A nanobody against an archaeal serine acetyltransferase

The nanobody covered a surface of strands and adjoining loops on an archaeal serine acetyltransferase. This surface offered a tyrosine, a polar patch of asparagine and threonine, a hydrophobic patch of valine and leucine, and an arginine near the end of the chain. All structures and binding effects described here were computed, and none is an experimental finding.

Target sequence: MTVNIILGAYKLIRVEIFSGTNIVRPTLDDTRIGEGTKIDYNCHIAHNVNIGKHCLIIAGTILGGSVTIGDNCYLGIGCMIKNKVKIGNNVTIGVGAVVLEDVKDNYVMVGNPAKFLRNG

Starting nanobody: EVQLVESGGGLVQPGGSLRLSCVGSGRVFRDSITGWYRQAPGQEPEFLARILSEDFISYADSVKGRFTISRDLAKSTVYLQMDYLKPEDTAVYYCNAYNLLTNADAWGQGTQVTVSS

Computed backbone of the complex, before any changes:
């Protein structure tokens, strides 16, 4: 396993980050990635991103600056999350989705632009 | 064609237990997040639990500590163990499989669970 990480000030507890993933170093704020979260290959984690516990961030995911993600989320292959979007808990983002708006807890979002599919 | 069939529902007294099974066709559970949902008459479906793997399981707060989701891929089956059942748990219970590679979304026909004295 090879990891390319540009590390800033953030806290890591039982986090797995796979190779090719870049975590942009924050200037004045911590980027936080919660316990049990796994970040797959070739992801981009921008400045001031906060990710909760037990998330799966699948290969090729791009997180814009200041994105927040709650706990137990699945972000599918190659999805893109616009800067400052707030994603709740237990959210699923479908393969290739482009998320432009905040996502409530338990939502499943699919498509480009991403649309609500159902709760859960 | 994806097919999901729930079984194991029935009538149970408060405090009792039931185990629901969802048998899926083919390789449906290998590339899917599989979940359990329930719906009481006149209400929106309620998320209960979902599983992708032993390391990726989540529960709704309303059932955490009482319900346990698990799976046996060799039997193409996903289970919901329901303990300490309450009258509020009365509903039709549905199995769902969301394909992570295609965004396909499949549902079973449902199984009735009734918790009553």
């Amino acid at each position: 396993m090879t990891v390319n990480i540009i590390l800033g000030a953030y806290k890591l507890i039982r986090v797995e980050i796979f190779s090719g993933t870049n975590i942009v170093r924050p200037t004045l704020d911590d980027t936080r990635i919660g316990e049990g979260t796994k970040i797959d290959y070739n992801c981009h984690i921008a400045h001031n991103v906060n990710i909760g516990k037990h998330c799966l961030i699948i290969a090729g995911t791009i997180l814009g600056g200041s994105v927040t993600i709650g706990d137990n989320c699945y972000l599918g292959i190659g999805c893109m999350i616009k800067n400052k979007v707030k994603i709740g808990n237990n959210v699923t983002i479908g393969v290739g989705a482009v998320v432009l708006e905040d996502v409530k807890d338990n939502y499943v979002m699919v498509g480009n632009p991403a649309k609500f599919l159902r709760n859960g | 064609e994806v097919q999901l069939v729930e079984s194991g529902g029935g009538l149970v007294q408060p405090g009792g237990s039931l185990r629901l099974s969802c048998v899926g066709s083919g390789r449906v559970f290998r590339d899917s997040i599989t979940g359990w949902y329930r719906q009481a008459p006149g209400q929106e479906p309620e998320f209960l639990a979902r599983i992708l793997s032993e390391d990726f399981i989540s529960y709704a707060d309303s059932v955490k500590g009482r319900f346990t989701i698990s799976r046996d891929l060799a039997k193409s089956t996903v289970y919901l163990q329901m303990d300490y059942l309450k009258p509020e748990d009365t509903a039709v219970y549905y199995c769902n499989a969301y394909n992570l590679l295609t965004n396909a979304d499949a549902w079973g026909q449902g199984t009735q669970v009734t918790v009553s004295s």

Both chains are numbered sequentially, without an antibody numbering scheme. Initially, the binder's CDR2 lay against target N72, Y74 and N90, while CDR3 reached target V110, L117 and R118. Every mutation was in the binder, and each mutant was built on, and compared with, the best design so far.

1. Y98G+L101G removed a tyrosine resting on target T92, V108, V110 and L117, and a leucine that grazed target I77 and V95. The pair seemed to leave predicted affinity far lower and was discarded. The binder could not be placed reliably. Lost ring packing or a more flexible loop may have been responsible.

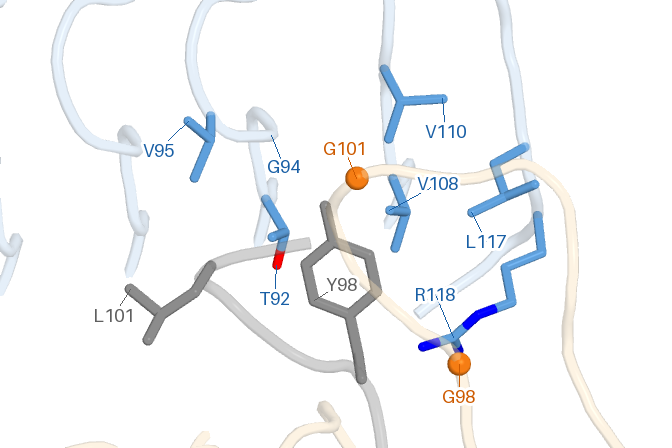
Y98G+L101G near target T92, V95, V108, V110 and L117, with old side chains in gray, new residues in orange and target residues in blue. Here and below, any dashes link polar atoms that lie close in one sampled model; the text goes by what most predictions agree on, which may be fewer bonds.

2. D105L replaced an aspartate that lay against target L117 and R118 and formed a salt bridge with the latter. With leucine swapped in, the nanobody ended up a far weaker predicted binder and was dropped. No dependable binding mode emerged, plausibly because leucine, although similar in size, cannot pair with arginine's charge.

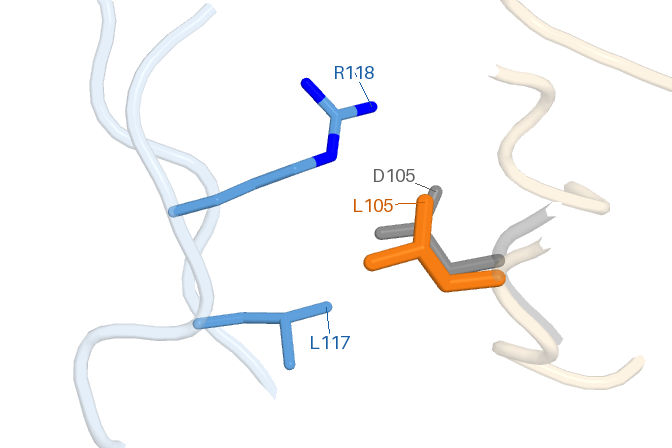
D105L beside target L117 and R118.

3. R30D+L101Y changed a CDR1 arginine with no lasting target contact and the leucine that brushed target I77 and V95. In the model, the pair appeared to leave the nanobody better at binding, and both mutations were kept. Y101 settled against target I77, although binder N103 lost its hydrogen bond to the target V95 backbone. The larger ring may have reached I77 more fully, but its effect was not separated from that of R30D.

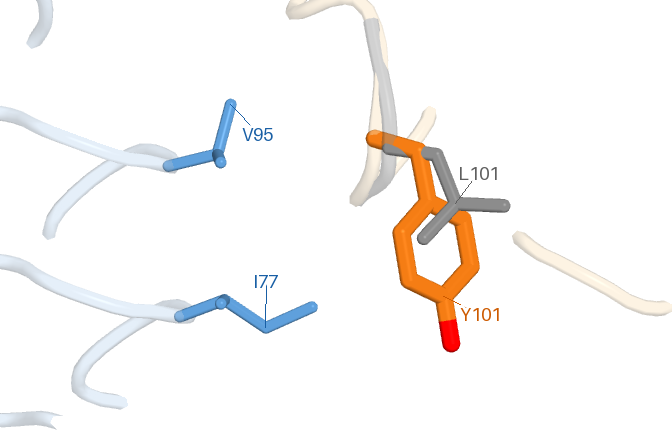
L101Y beside target I77 and V95.

4. T34S+L100I altered a CDR1 threonine without persistent target contact and a CDR3 leucine lying on target Y74. Against the target, this form was predicted to outperform the best design so far, and both mutations were carried forward. I100 still met Y74 and S34 gained no partner, so the contacts did not explain the gain.

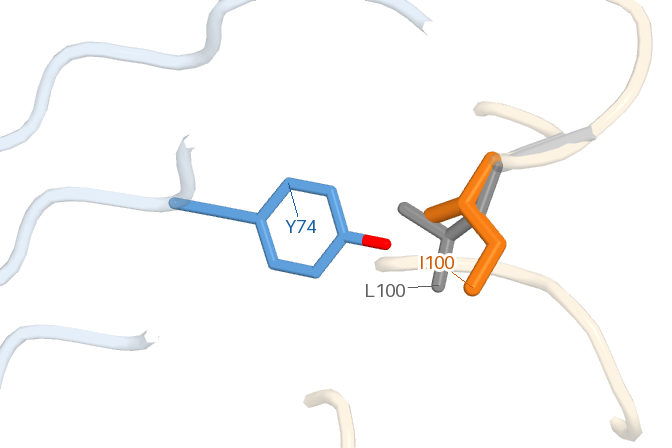
L100I beside target Y74.

5. R50Y+Y98W replaced the CDR2 arginine that hydrogen-bonded to target N90, T92 and the N72 and V91 backbones, along with the tyrosine on the hydrophobic patch. Grafting them onto the best design so far greatly loosened its predicted grip, and neither was retained. The complex could not be modelled with confidence. Lost hydrogen bonds or an oversized ring could each have contributed.

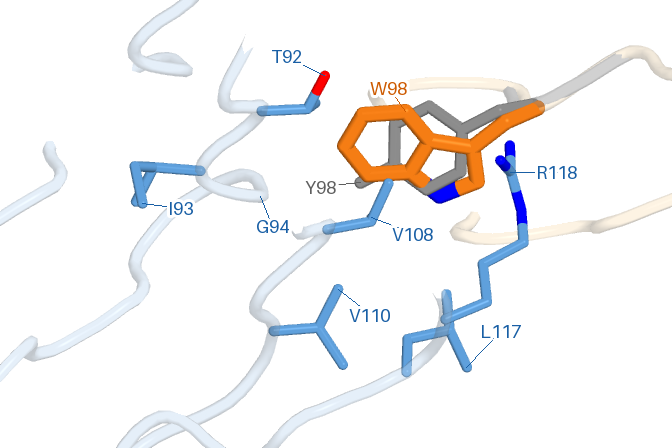
Y98W, laid onto the earlier design's pose, near target T92, V108, V110 and L117.

6. N96W+N103I exchanged CDR3 asparagines that respectively hydrogen-bonded to target R118 and touched target V110. Computed affinity seemed to fall sharply, and the mutant was set aside. W96 lay against target R118 and G120, I103 only skimmed target V95, and binder Y37 lost its hydrogen bonds to target R118 and G120. The indole may have displaced Y37, though N103I could also have mattered.

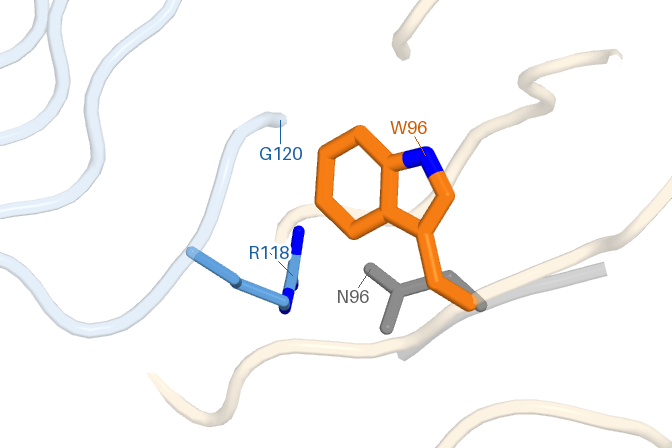
N96W beside target R118 and G120.

7. N96Y alone replaced the asparagine bonded to target R118. The swap produced a far weaker binder in the prediction and was not kept. Y96 found no stable target contact, suggesting that a bulky ring could not reproduce the short amide's interaction.

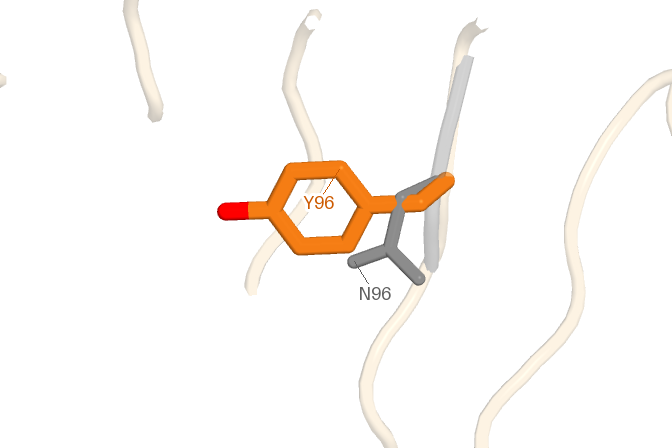
N96Y, with the old binder laid onto the new pose and no target residue near enough to be drawn.

8. N96Y+Y98N interchanged the asparagine bonded to target R118 and the tyrosine covering target T92, V108, V110 and L117. In the model, this left the nanobody far worse at binding, and it was rejected. Y96 contacted target R118 and G120 while binder Y37 lost both, and N98 made only glancing contacts. Binder N103 gained contacts with target G94 and V95, apparently too little to offset these losses.

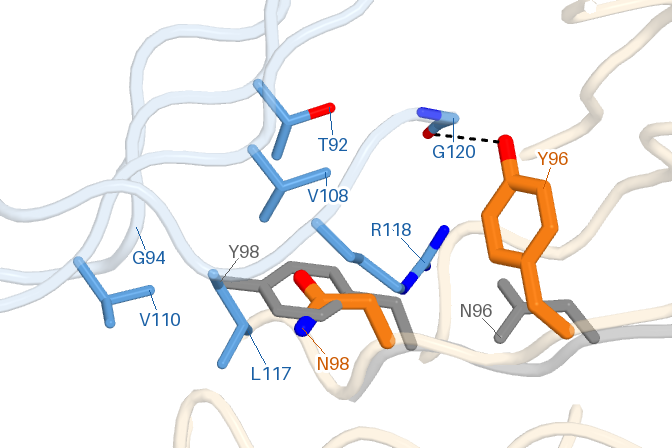
N96Y+Y98N near target T92, V108, V110, L117, R118 and G120.

9. R50H shortened the side chain that bonded to target N72, N90, V91 and T92. This form was predicted to perform far worse than the best design so far, so arginine stayed. H50 hydrogen-bonded to target N90 and the G120 backbone, and binder S58 left target N72. Histidine probably lacked the reach and the spread of donors needed to span this polar patch.

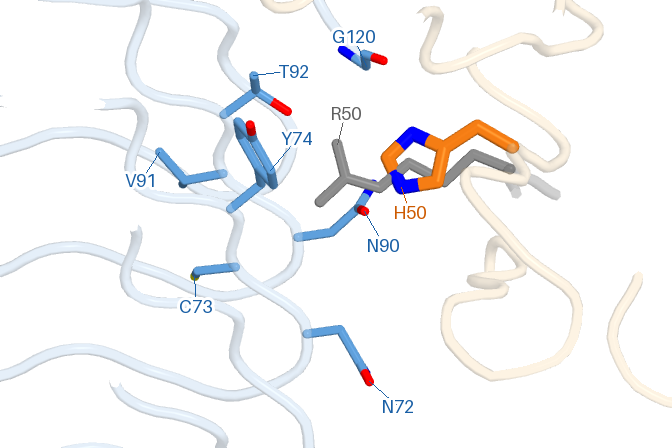
R50H near target N72, N90, V91, T92 and G120.

10. N96E+N103T substituted the asparagines that met target R118 and V110, respectively. Adding the pair loosened the modelled grip greatly, and both were dropped. No trustworthy placement was obtained, leaving the cause unresolved, although an acid near an arginine might have looked attractive.

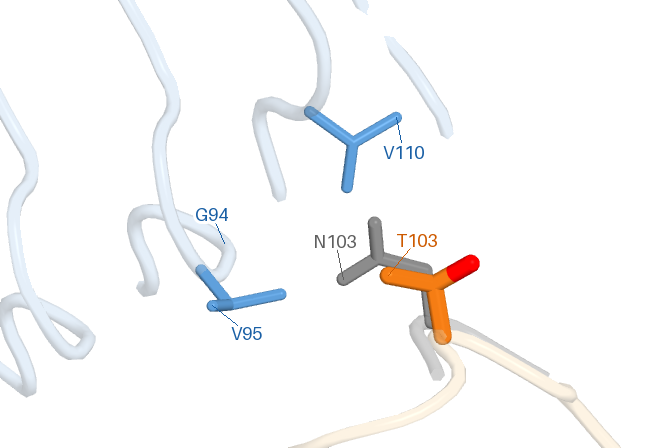
N103T, laid onto the earlier design's pose, near target G94, V95 and V110.

11. R50L+Y98T replaced the arginine on the target's polar patch and the tyrosine on its hydrophobic patch. Predicted affinity appeared far lower, and the mutant was discarded. Its position on the target was uncertain. Leucine's side chain cannot donate hydrogen bonds and threonine covers little surface, so either mutation could have been costly.

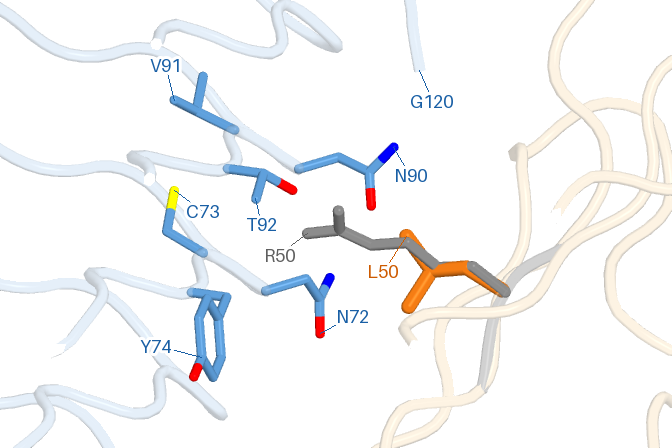
R50L, laid onto the earlier design's pose, near target N72, N90, V91 and T92.

12. Y98F removed just the hydroxyl from the ring on target T92, V108, V110 and L117. With this swap, the nanobody ended up a stronger predicted binder and became the best design so far. F98 kept those contacts and added target G94. Binder N103 also met G94 and regained its bond to the target V95 backbone, while binder R50 lost its bond to target V91. A fully nonpolar ring of similar size probably suited this largely hydrophobic surface better.

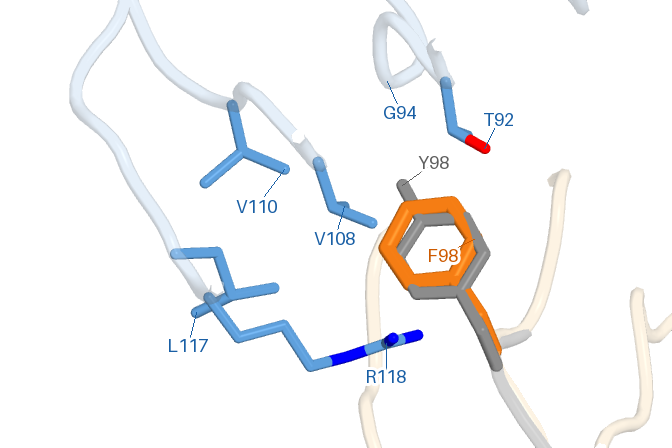
Y98F among target T92, G94, V108, V110 and L117.

13. S58Q+N96E lengthened a CDR2 serine, which touched target N72 and hydrogen-bonded to N90, and the asparagine bonded to target R118. In the model, binding appeared far worse, and neither mutation was adopted. Q58 bonded to the backbones of target H54, N72 and C73, and E96 formed a salt bridge with target R118. However, binder Y37, F47 and R50 lost interactions with target R118, G120 and N90, respectively. The new bonds may have come at the expense of the wider fit.

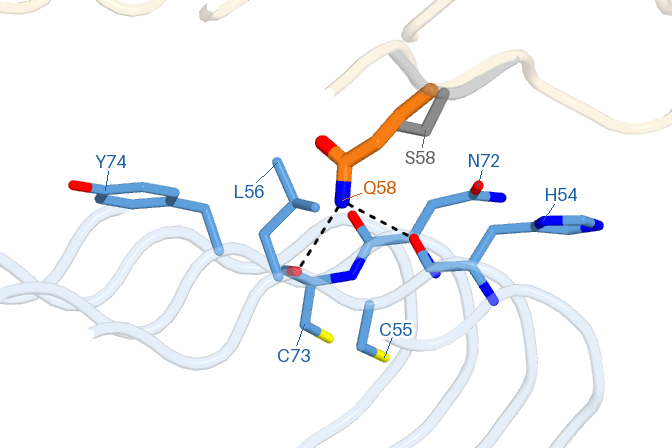
S58Q, with the old binder laid onto the new pose, near target H54, L56, N72 and C73.

14. I33V+Y101F trimmed a CDR1 isoleucine on target Y74 and the tyrosine on target I77. Against the target, this form was computed to perform worse than the best design so far and was not kept. F101 still lay on I77, whereas V33 no longer held Y74, and the bond from binder R50 to target N90 shifted to the backbone. Lost packing at Y74 was a plausible cause, although the missing hydroxyl could not be excluded.

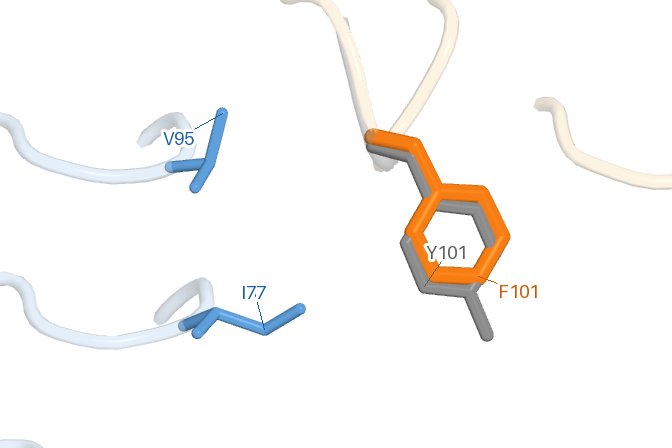
Y101F beside target I77 and V95.

15. S58L replaced the serine that touched target N72 and bonded to N90. Grafting it on left the predicted grip about the same, and serine was retained. L58 rested against both asparagines, while binder F47 and R50 lost packing with target N90 and R50 lost its bond to target T92. Gains and losses may have roughly cancelled.

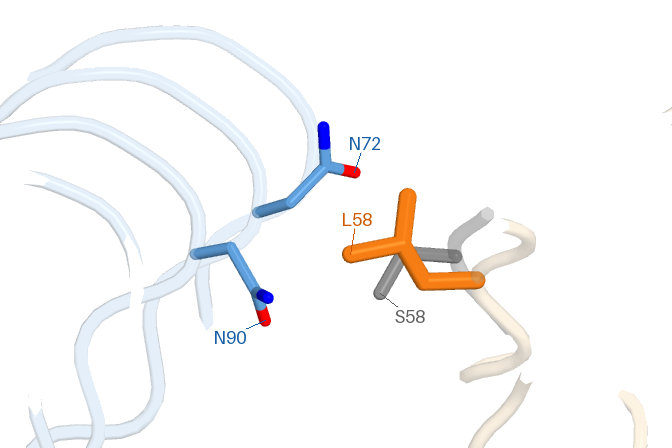
S58L beside target N72 and N90.

16. R50L+D105W removed the arginine bonded to target N72, N90 and T92 and the aspartate paired with target R118. Expected affinity seemed far lower, and the pair was abandoned. The model settled on no convincing complex, consistent with earlier losses when either charged residue was replaced alone.

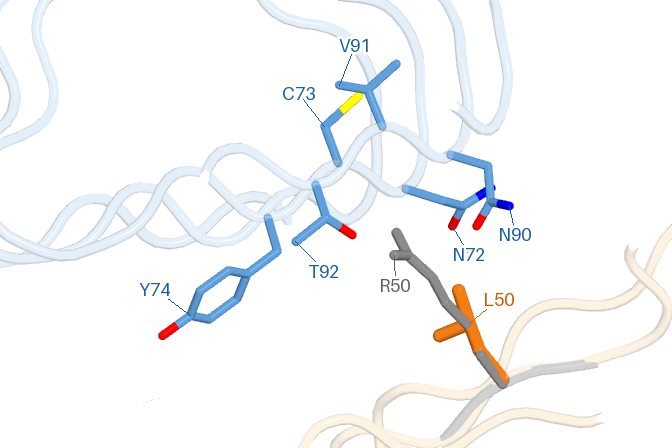
R50L, laid onto the earlier design's pose, near target N72, Y74, N90 and T92.

17. L52I+T102W changed a CDR2 leucine on target Y74 and a CDR3 threonine that scarcely reached target V95. With both swapped in, the nanobody was predicted to bind much like the best design so far, which stayed in place. I52 kept Y74, W102 had no consistent partner, and binder F56 traded target N72, C73 and Y74 for H54. Position 102 probably lay too far out for its bulk to matter.

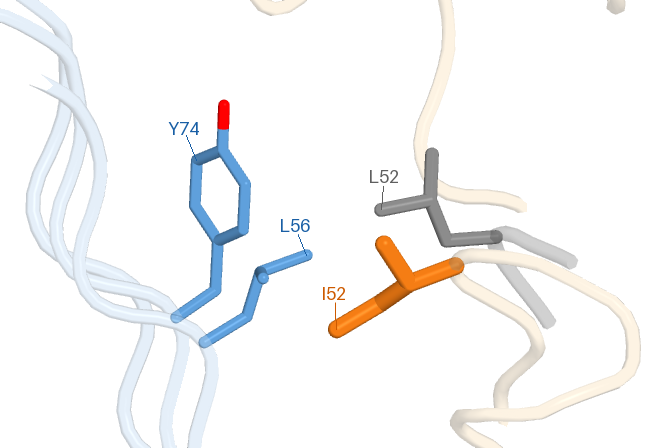
L52I near target L56 and Y74.

18. N96T+F98S replaced the asparagine bonded to target R118 and the ring spanning target T92, G94, V108, V110 and L117. In the model, the pair left the nanobody far worse at binding and was rejected. T96 only grazed R118, S98 hydrogen-bonded to it, and binder R50 and S58 lost their bonds to target N90. The new bond probably could not compensate for uncovering the hydrophobic patch, though neither mutation was tested alone.

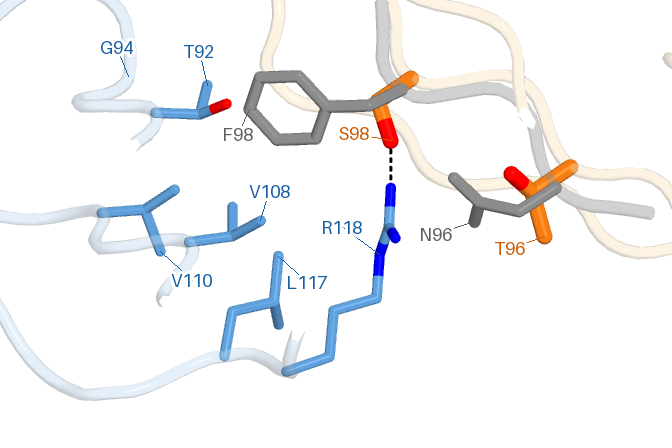
N96T+F98S near target T92, G94, V108, V110, L117 and R118.

The best design overall was mutant 12, which carried R30D+T34S+Y98F+L100I+L101Y. It was predicted to bind far better than the starting nanobody, with moderate confidence in the modelled interface.

Final nanobody: EVQLVESGGGLVQPGGSLRLSCVGSGRVFDDSISGWYRQAPGQEPEFLARILSEDFISYADSVKGRFTISRDLAKSTVYLQMDYLKPEDTAVYYCNAFNIYTNADAWGQGTQVTVSS

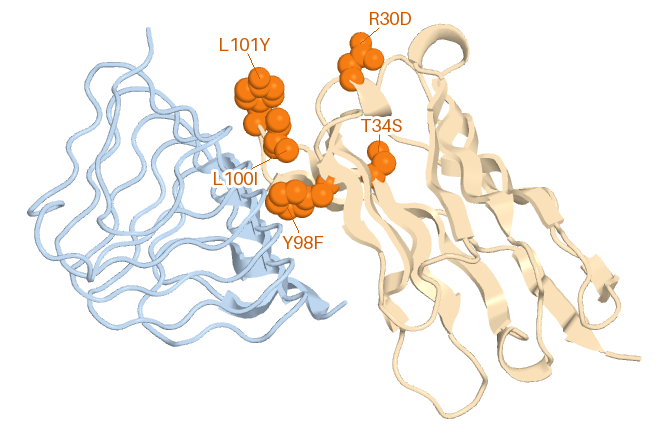
The final complex, with the target in pale blue, the binder in pale orange and side chains differing from the start as orange spheres.

The predictions favored phenylalanine at binder position 98, covering target T92, G94, V108, V110 and L117, and arginine at binder position 50, bonding across target N72, N90 and T92. Around target R118, they favored the short amide of binder N96 and the charge of D105, accompanied by the unmutated framework residues Y37 and W107. Target Y74 was met by hydrophobic binder residues I33, L52, F56 and I100, and target I77 by binder Y101, although I100 and Y101 each arrived with a second mutation.

The modelled interface tolerated S58L and L52I+T102W without benefit. The predictions argued against replacing binder R50, N96 or D105, and every mutant with a small residue or tryptophan at position 98 fared far worse, though each also carried another mutation. Overall, they favored modest adjustments to packing around a preserved polar network over new hydrogen bonds or salt bridges that disturbed it.